# Designing a minibinder against ZapA

The target is the cell division protein ZapA from Mahella: MDKVDTKTRTTVKIRGREYVMKASESEEYIHKVAIYVDRKMEDIEKINPNLSTTMLAILTALNVADELLKERERTSKLEKEIQRLKDALSRSPQLYDINQKYKKTERQDQAPGSEQRNA

The starting binder has 73 residues: SNTYSVEELEAMGNRELARKAREAKEVLEEELDEMEEDGDTSSETYLTLFLIYLIAEDYLEELEEEIEEEEDS

Computed backbone of the complex, before any changes:
Amino acid sequence: MDKVDTKTRTTVKIRGREYVMKASESEEYIHKVAIYVDRKMEDIEKINPNLSTTMLAILTALNVADELLKERERTSKLEKEIQRLKDALSRSPQLYDINQKYKKTERQDQAPGSEQRNA
Amino acid sequence: SNTYSVEELEAMGNRELARKAREAKEVLEEELDEMEEDGDTSSETYLTLFLIYLIAEDYLEELEEEIEEEEDS
Repeated sequence: MDKVDTKTRTTVKIRGREYVMKASESEEYIHKVAIYVDRKMEDIEKINPNLSTTMLAILTALNVADELLKERERTSKLEKEIQRLKDALSRSPQLYDINQKYKKTERQDQAPGSEQRNA
Repeated sequence: SNTYSVEELEAMGNRELARKAREAKEVLEEELDEMEEDGDTSSETYLTLFLIYLIAEDYLEELEEEIEEEEDS
């Protein structure tokens, strides 16, 4: 694995202004990213077609930032729940063993005379 | 989905709008920094956020110049 950064510079144009993107990806890929961003701005413009370009740009950034903050909150909640479940499993190894036993019982692991508790 | 409405932004003065833009830029910058620390500078997500960040920075600078002109007059 190389850790050397071999990025190139691709210039994209959004609403009449140029921005330089540094990436190891192809120029074609970078232009597709620019088209996607332009379309996100266009979607906002369709709702209010008389927006200044400044307002349009700022609103786009606000909406993306808000989506990031909401997603971080969802992820944090999920990570806490995963950790809670992991902690519960580590404190109840008998539940783990029981689950493994019942998986084998579905494969005809039921011998009447050898059961300790009739699973 | 769009969280902010145009009506809310149009009701703001330039100073409040600039403050909101700076807050958004900081959120984007933090996410970009985390992705860079993880070595993720080539993904579609990273490149999209980076471009939006550059655009926001560009227009925020313009807005801040307008505010400074208002304060100097």

The site has two parts. Binder helix 3 lies against the target's strand residues I14, R17, Y19 and M21 and nearby helical residues, including V33 and V37. Binder helices 1 and 2 follow a target helix running past I58, L62 and L68 to R72.

Every structure and every effect on binding described here comes from computation rather than experiment. Each mutant is compared with the incumbent, the best design so far. Mutations are always in the binder, and target residues are marked as such.

## Along the binder's helices

The binder is first altered by D58I and L63I, and its predicted grip on the target loosens. D58 forms a salt bridge with target R17 and a hydrogen bond to target Y19, whereas isoleucine can only rest against them. I63 gains packing on target T54 and I58, but Y59 loses its hydrogen bond to target R17. The lost polar contacts are a likely cost, though the two mutations are not separated.

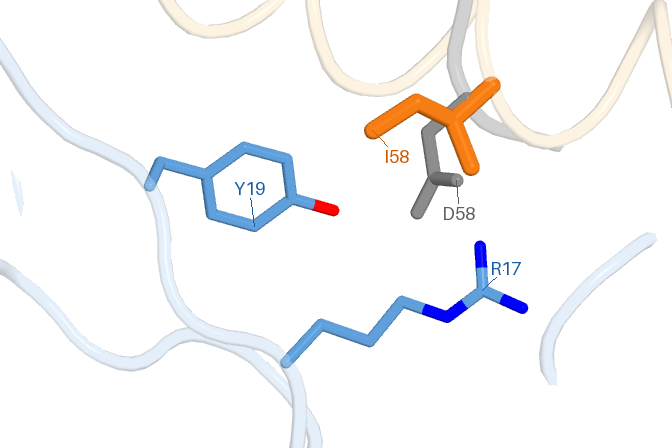
D58I beside target R17 and Y19, with the old side chain gray, the new one orange and target residues blue, as in all the close-ups. Only one of the repeated predictions is pictured each time, with dashes for its possible hydrogen bonds; some don't hold up in repeat predictions, and the text doesn't count them.

The pair E7D and L28Y neither helps nor hurts predicted binding. Position 7 has no lasting target contact with either side chain. L28 only grazes the target, while tyrosine packs against target A61, V64 and A65 and hydrogen-bonds to the backbone of target A61. Binder A24 loses its contact with that same alanine, so the gain may be partly an exchange.

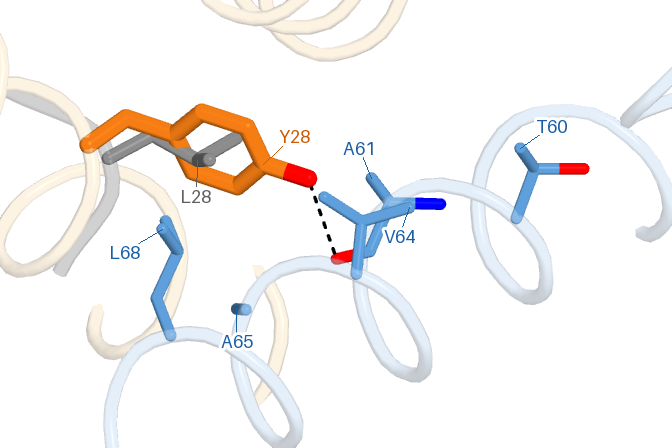
L28Y with target T60, A61, V64, A65 and L68.

With L9F and I55E, the computed verdict is weaker binding. F9 extends beyond leucine's contact with target L59 to reach target M55, I58 and L62. E55 still lies against target I14 and Y19, but puts a carboxylate where a hydrocarbon was, and D58 loses its hold on target Y19. The cost of burying that charge plausibly outweighs the added packing.

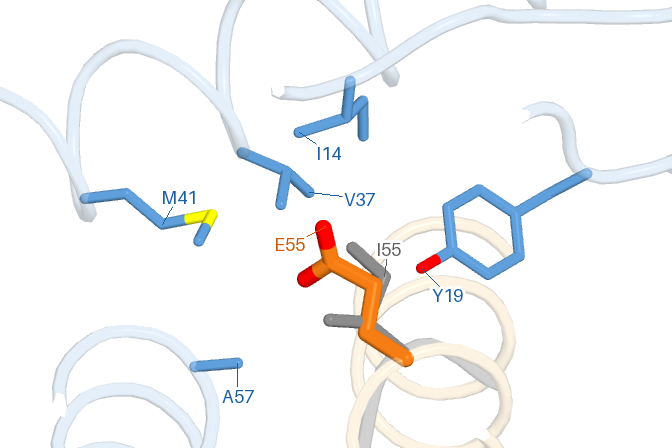
I55E among target I14, Y19, V37, M41 and A57.

## The loop before helix 3 and its surroundings

The T41Y and S42N mutant is expected to be about as able to bind as the incumbent. T41 skims target K7, and tyrosine finds no steady partner. N42 replaces serine's hydrogen bond to target S24 with one to that residue's backbone, so the loop keeps a similar polar contact.

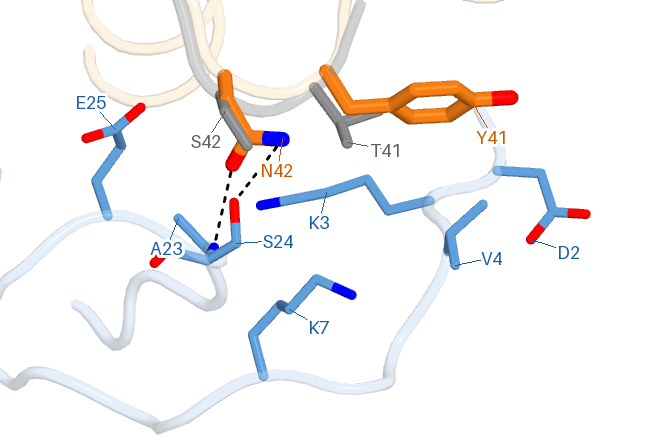
S42N and T41Y near target D2, K3, V4, K7, A23, S24 and E25.

Carrying E31D and F50L, the modelled complex appears about as stable as the incumbent's. The shorter acid at 31 still touches target L68 and pairs with target R72, and leucine at 50 covers target M21 as phenylalanine does. Both mutations preserve the general chemistry of their positions.

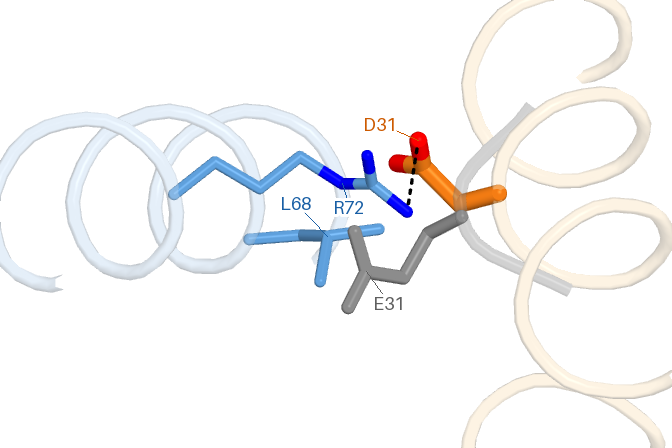
E31D with target L68 and R72.

## The hydrophobic pocket and the outlying helical positions

E44I and L51K together loosen the predicted grip severely, and the model cannot place the binder with confidence. In the incumbent, E44 makes a backbone hydrogen bond with target Y29, while L51 fills a pocket lined by target V12, I14, Y19, M21, A34 and V37. A lysine in such nonpolar surroundings would give up water without gaining a counter-charge. That makes L51K the likelier culprit, although this mutant cannot clear E44I.

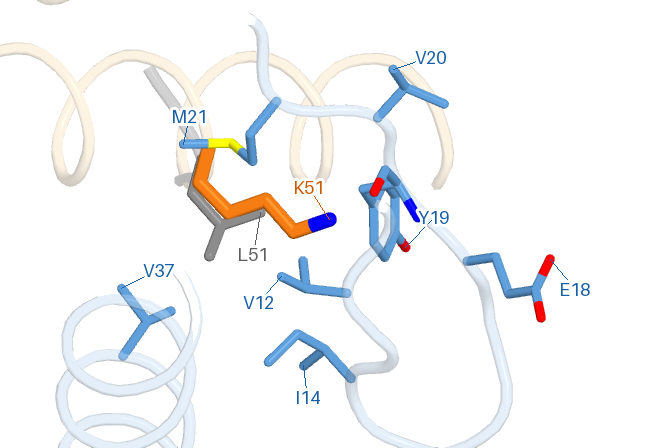
L51K, laid onto the earlier design's pose, with target V12, I14, E18, Y19, V20, M21 and V37.

Evaluating K20E with L51F shows little change in predicted binding. F51 stays in the pocket, giving up target Y19 and reaching target I30 and V33, while neighboring binder side chains adjust their packing. E20 retains only a faint touch on target L62, where lysine lies more firmly. The pocket seems able to accept a larger hydrophobic residue.

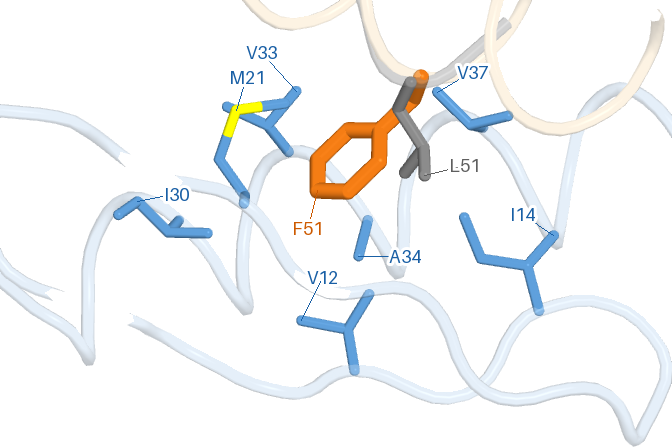
L51F among target V12, I14, M21, I30, V33, A34 and V37.

For E7R and K20R, computed binding holds steady. Position 7 remains without a stable partner despite the reversed charge, and R20 merely brushes target L62. Since both glutamate and arginine are tolerated at 20, its charge appears to matter little.

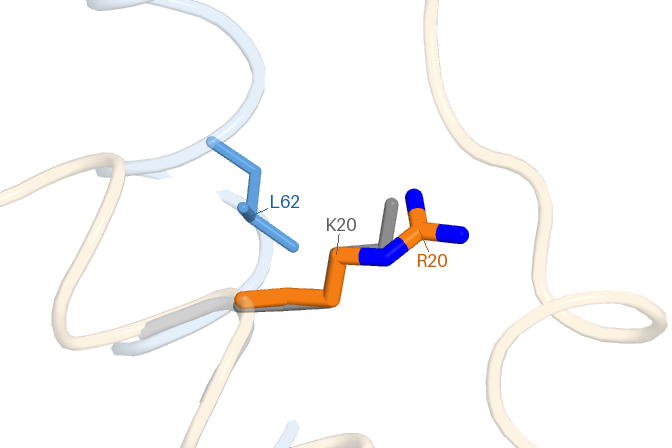
K20R next to target L62.

Combining L9R with L51F is predicted to leave the binder far less able to bind, with no reliable placement on the target. L51F was tolerated alongside K20E, so suspicion falls on L9R. L9 normally lies against target L59, a greasy surface poorly suited to a charged guanidinium group. An effect peculiar to the combination remains possible.

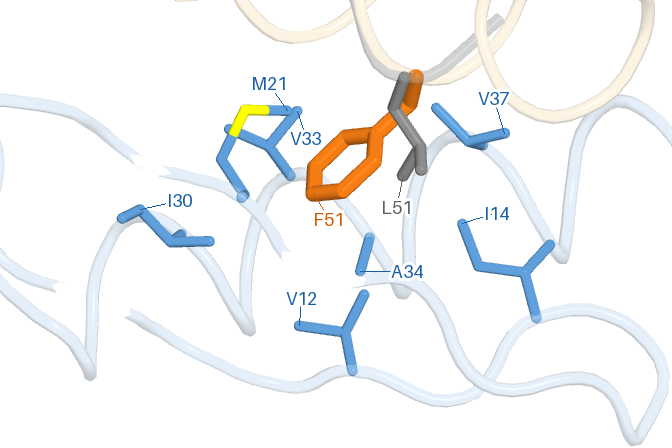
L51F with target V12, I14, M21, I30, V33, A34 and V37.

With E10D and L63V, the complex appears to keep its predicted stability. The light touch of position 10 moves from target L51 to target M55, and V63 only skims target T54 and I58. Both positions are marginal to begin with, which may explain why shortening them costs so little.

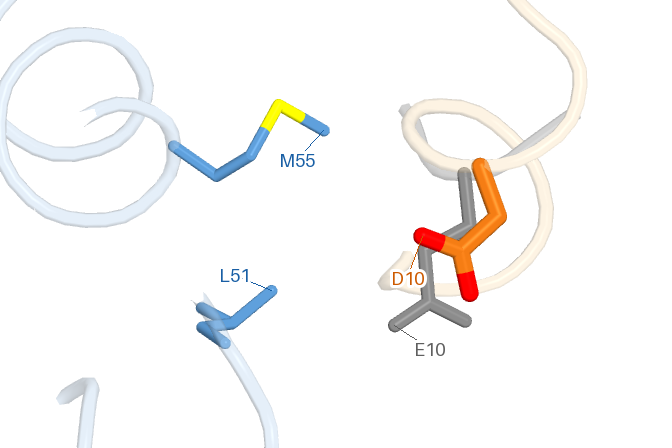
E10D near target L51 and M55.

The binder is next altered by L9F and L51K, and its modelled grip weakens drastically. No trustworthy arrangement emerges to show what becomes of L9's contact with target L59 or L51's contacts in the pocket. L9F has already appeared in a mutant that stayed docked, whereas both L51K mutants lose their placement. This strengthens the inference that the pocket rejects a buried lysine.

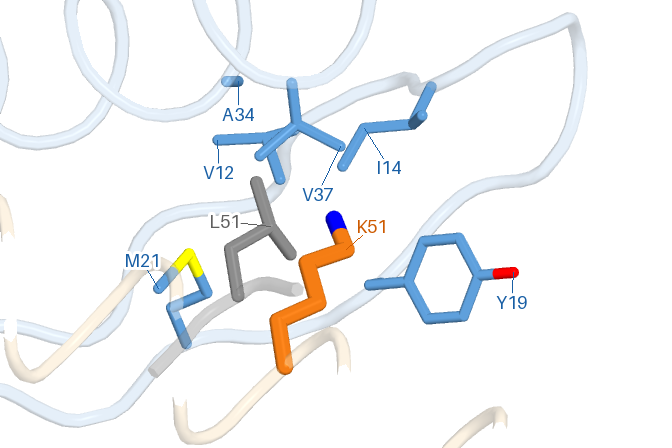
L51K with target V12, I14, Y19, M21, A34 and V37.

## Helix 2 and the polar rim

The pairing of A24G with E62R hurts predicted binding. A24 sets its methyl group against target A61 and L62, while glycine hardly reaches the latter and is also a poorer helix former. E62 forms a salt bridge with target R17, but R62 brings a positive charge up against it. Either change could account for the decline.

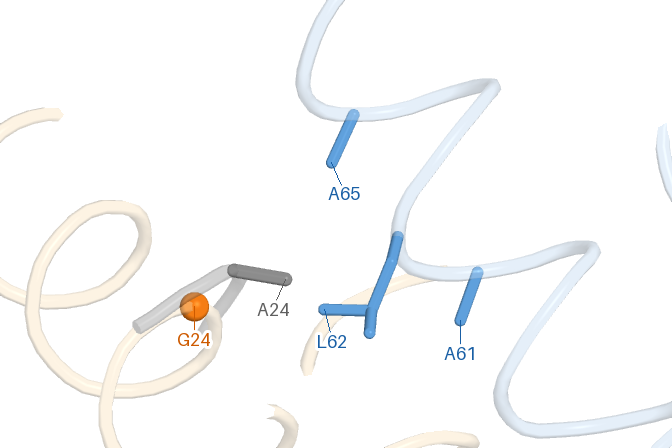
A24G facing target A61, L62 and A65.

The computed verdict on V27I and T48I is essentially no change. I27 covers target A65, L68 and L69 just as valine does, and I48 keeps threonine's contact with target Y36. The added hydrophobic bulk finds no new partners.

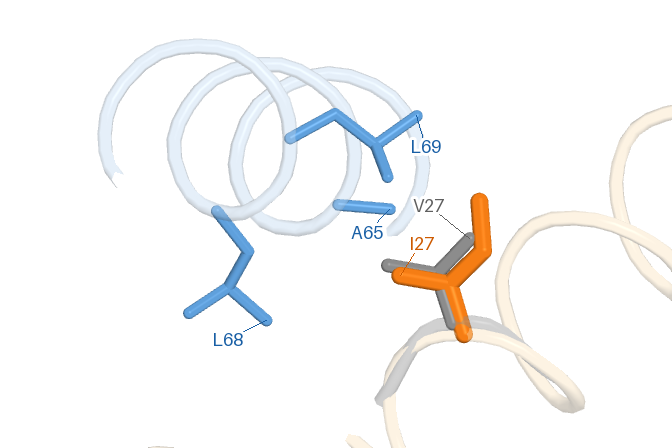
V27I against target A65, L68 and L69.

The V27Y and D58I mutant is expected to bind less well. Y27 keeps valine's partners and adds a hydrogen bond to target R72, but E30 loses its salt bridge to that arginine, and K20 and A24 lose packing. I58 again forfeits the polar bonds to target R17 and Y19. Both mutants containing D58I fare worse, which suggests the aspartate matters, though the bulky tyrosine may contribute here.

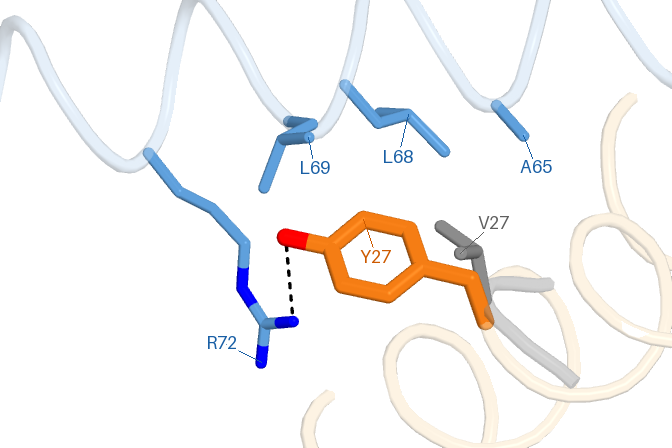
V27Y with target A65, L68, L69 and R72.

Carrying E34M and S43A, the modelled complex looks about as stable as before. Position 34 only grazes target R72, whether as glutamate or methionine. S43 lightly touches target Y29, while A43 settles against target E25. S42 loses its contacts with target S24 and E25, so these appear dispensable.

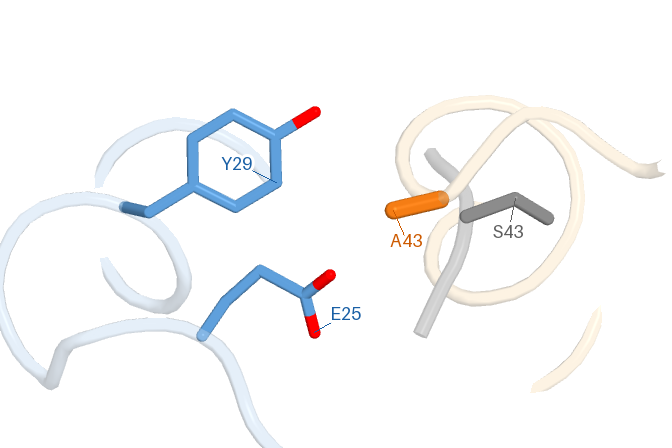
S43A near target E25 and Y29.

K20M and T41E leave the predicted grip much as it was. Methionine takes over lysine's packing on target L62. E41 turns a glancing contact with target K7 into a salt bridge, while S42 loses its hydrogen bond to target S24. A salt bridge at the rim competes with water and may add little.

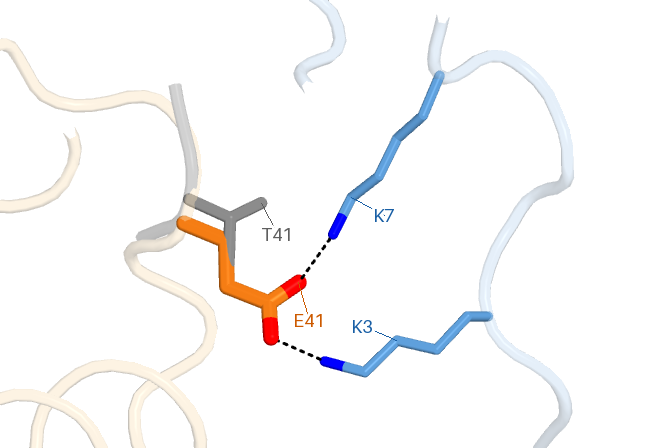
T41E with target K3 and K7.

## The N-terminal region and the interface helices

V6L with E34I neither helps nor hurts computed binding. V6 touches target N48 and L51, while the longer leucine keeps only the asparagine. I34 gives up glutamate's faint contact with target R72. Neither lost contact seems to bear much load.

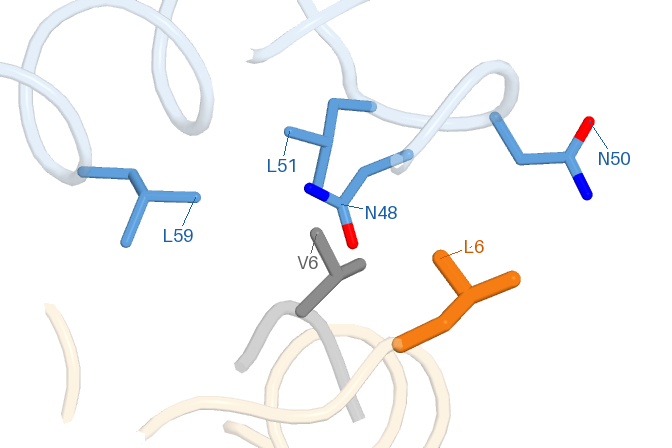
V6L near target N48, N50, L51 and L59.

For L47I and I55V, the predicted verdict is improved binding, and this mutant becomes the incumbent. I47 keeps leucine's contacts with target M21, Y29, I30 and V33, exchanging target A23 for E25. The smaller V55 still meets target I14 and Y19. Elsewhere, Y46 gains target M21, L51 trades target V12 for V33, and N2 reaches target N63, while E44 and T48 lose contacts. Helix 3 may seat better with these shapes, but neither mutation can be credited alone.

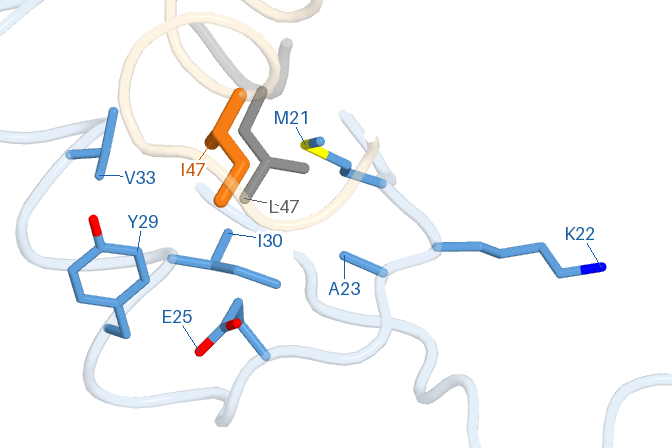
L47I among target M21, K22, A23, E25, Y29, I30 and V33.

Adding T3K and E31K to that new incumbent is predicted to leave it better able to bind, and both mutations are kept. K3 retains threonine's backbone hydrogen bond with target N63 and its packing on target D66, but loses the hydrogen bonds to target D66 and K70. K31 still lies against target L68, without the salt bridge to target R72. Y4 gains packing on target N63. These contacts do not readily explain the improvement, since polar bonds are lost. Lysine near the acidic target D66 may help, but that is conjecture.

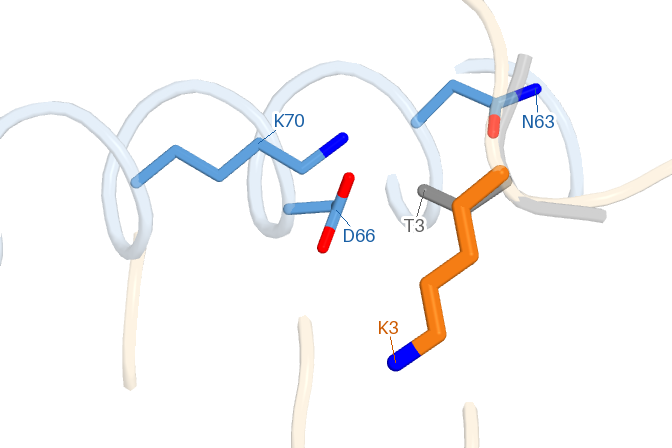
T3K with target N63, D66 and K70.

## What the ZapA surface asks of a binder

The best design overall carries T3K, E31K, L47I and I55V, and is predicted to bind better than the start, with a confidently modelled interface.

Its sequence is: SNKYSVEELEAMGNRELARKAREAKEVLEEKLDEMEEDGDTSSETYITLFLIYLVAEDYLEELEEEIEEEEDS

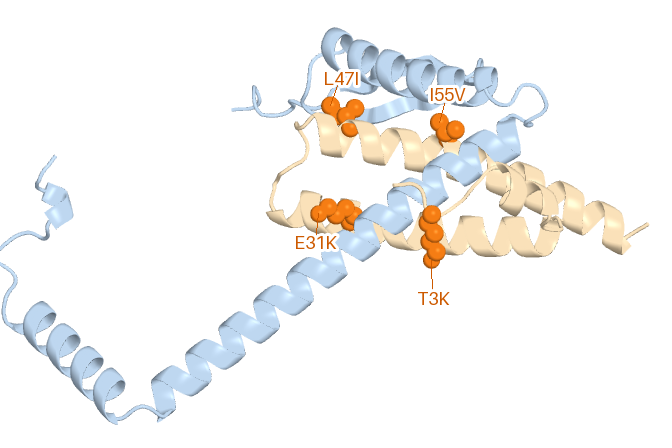
The whole final complex, with the target pale blue, the binder pale orange and the side chains that differ from the start as orange spheres.

The predictions favor a hydrophobic face on binder helix 3. Position 51 takes leucine or phenylalanine in the pocket around target I14, M21 and A34. Flanking it, isoleucine at 47 and valine at 55 are the best combination tried. Further along, the favored chemistry turns polar: D58 and E62 pair with target R17, Y59 hydrogen-bonds to it, and D58 also bonds to target Y19.

Against the target helix spanning I58 to L69, the models favor nonpolar residues: leucine at binder position 9, alanine at 24, and valine or isoleucine at 27. Binder positions 7, 20, 34 and 41 to 43 tolerate the substitutions tried with little effect, and position 31 need not be acidic.

The designs predicted to bind less well put charge at binder positions 9, 51 or 55, remove the acid at 58, or combine glycine at 24 with arginine at 62. Because mutations came in pairs, these warnings are inferences, best supported for L51K and D58I. Extra contacts alone are no guide to improvement: the predictions favor careful hydrophobic fit, with the acids facing target R17 left in place.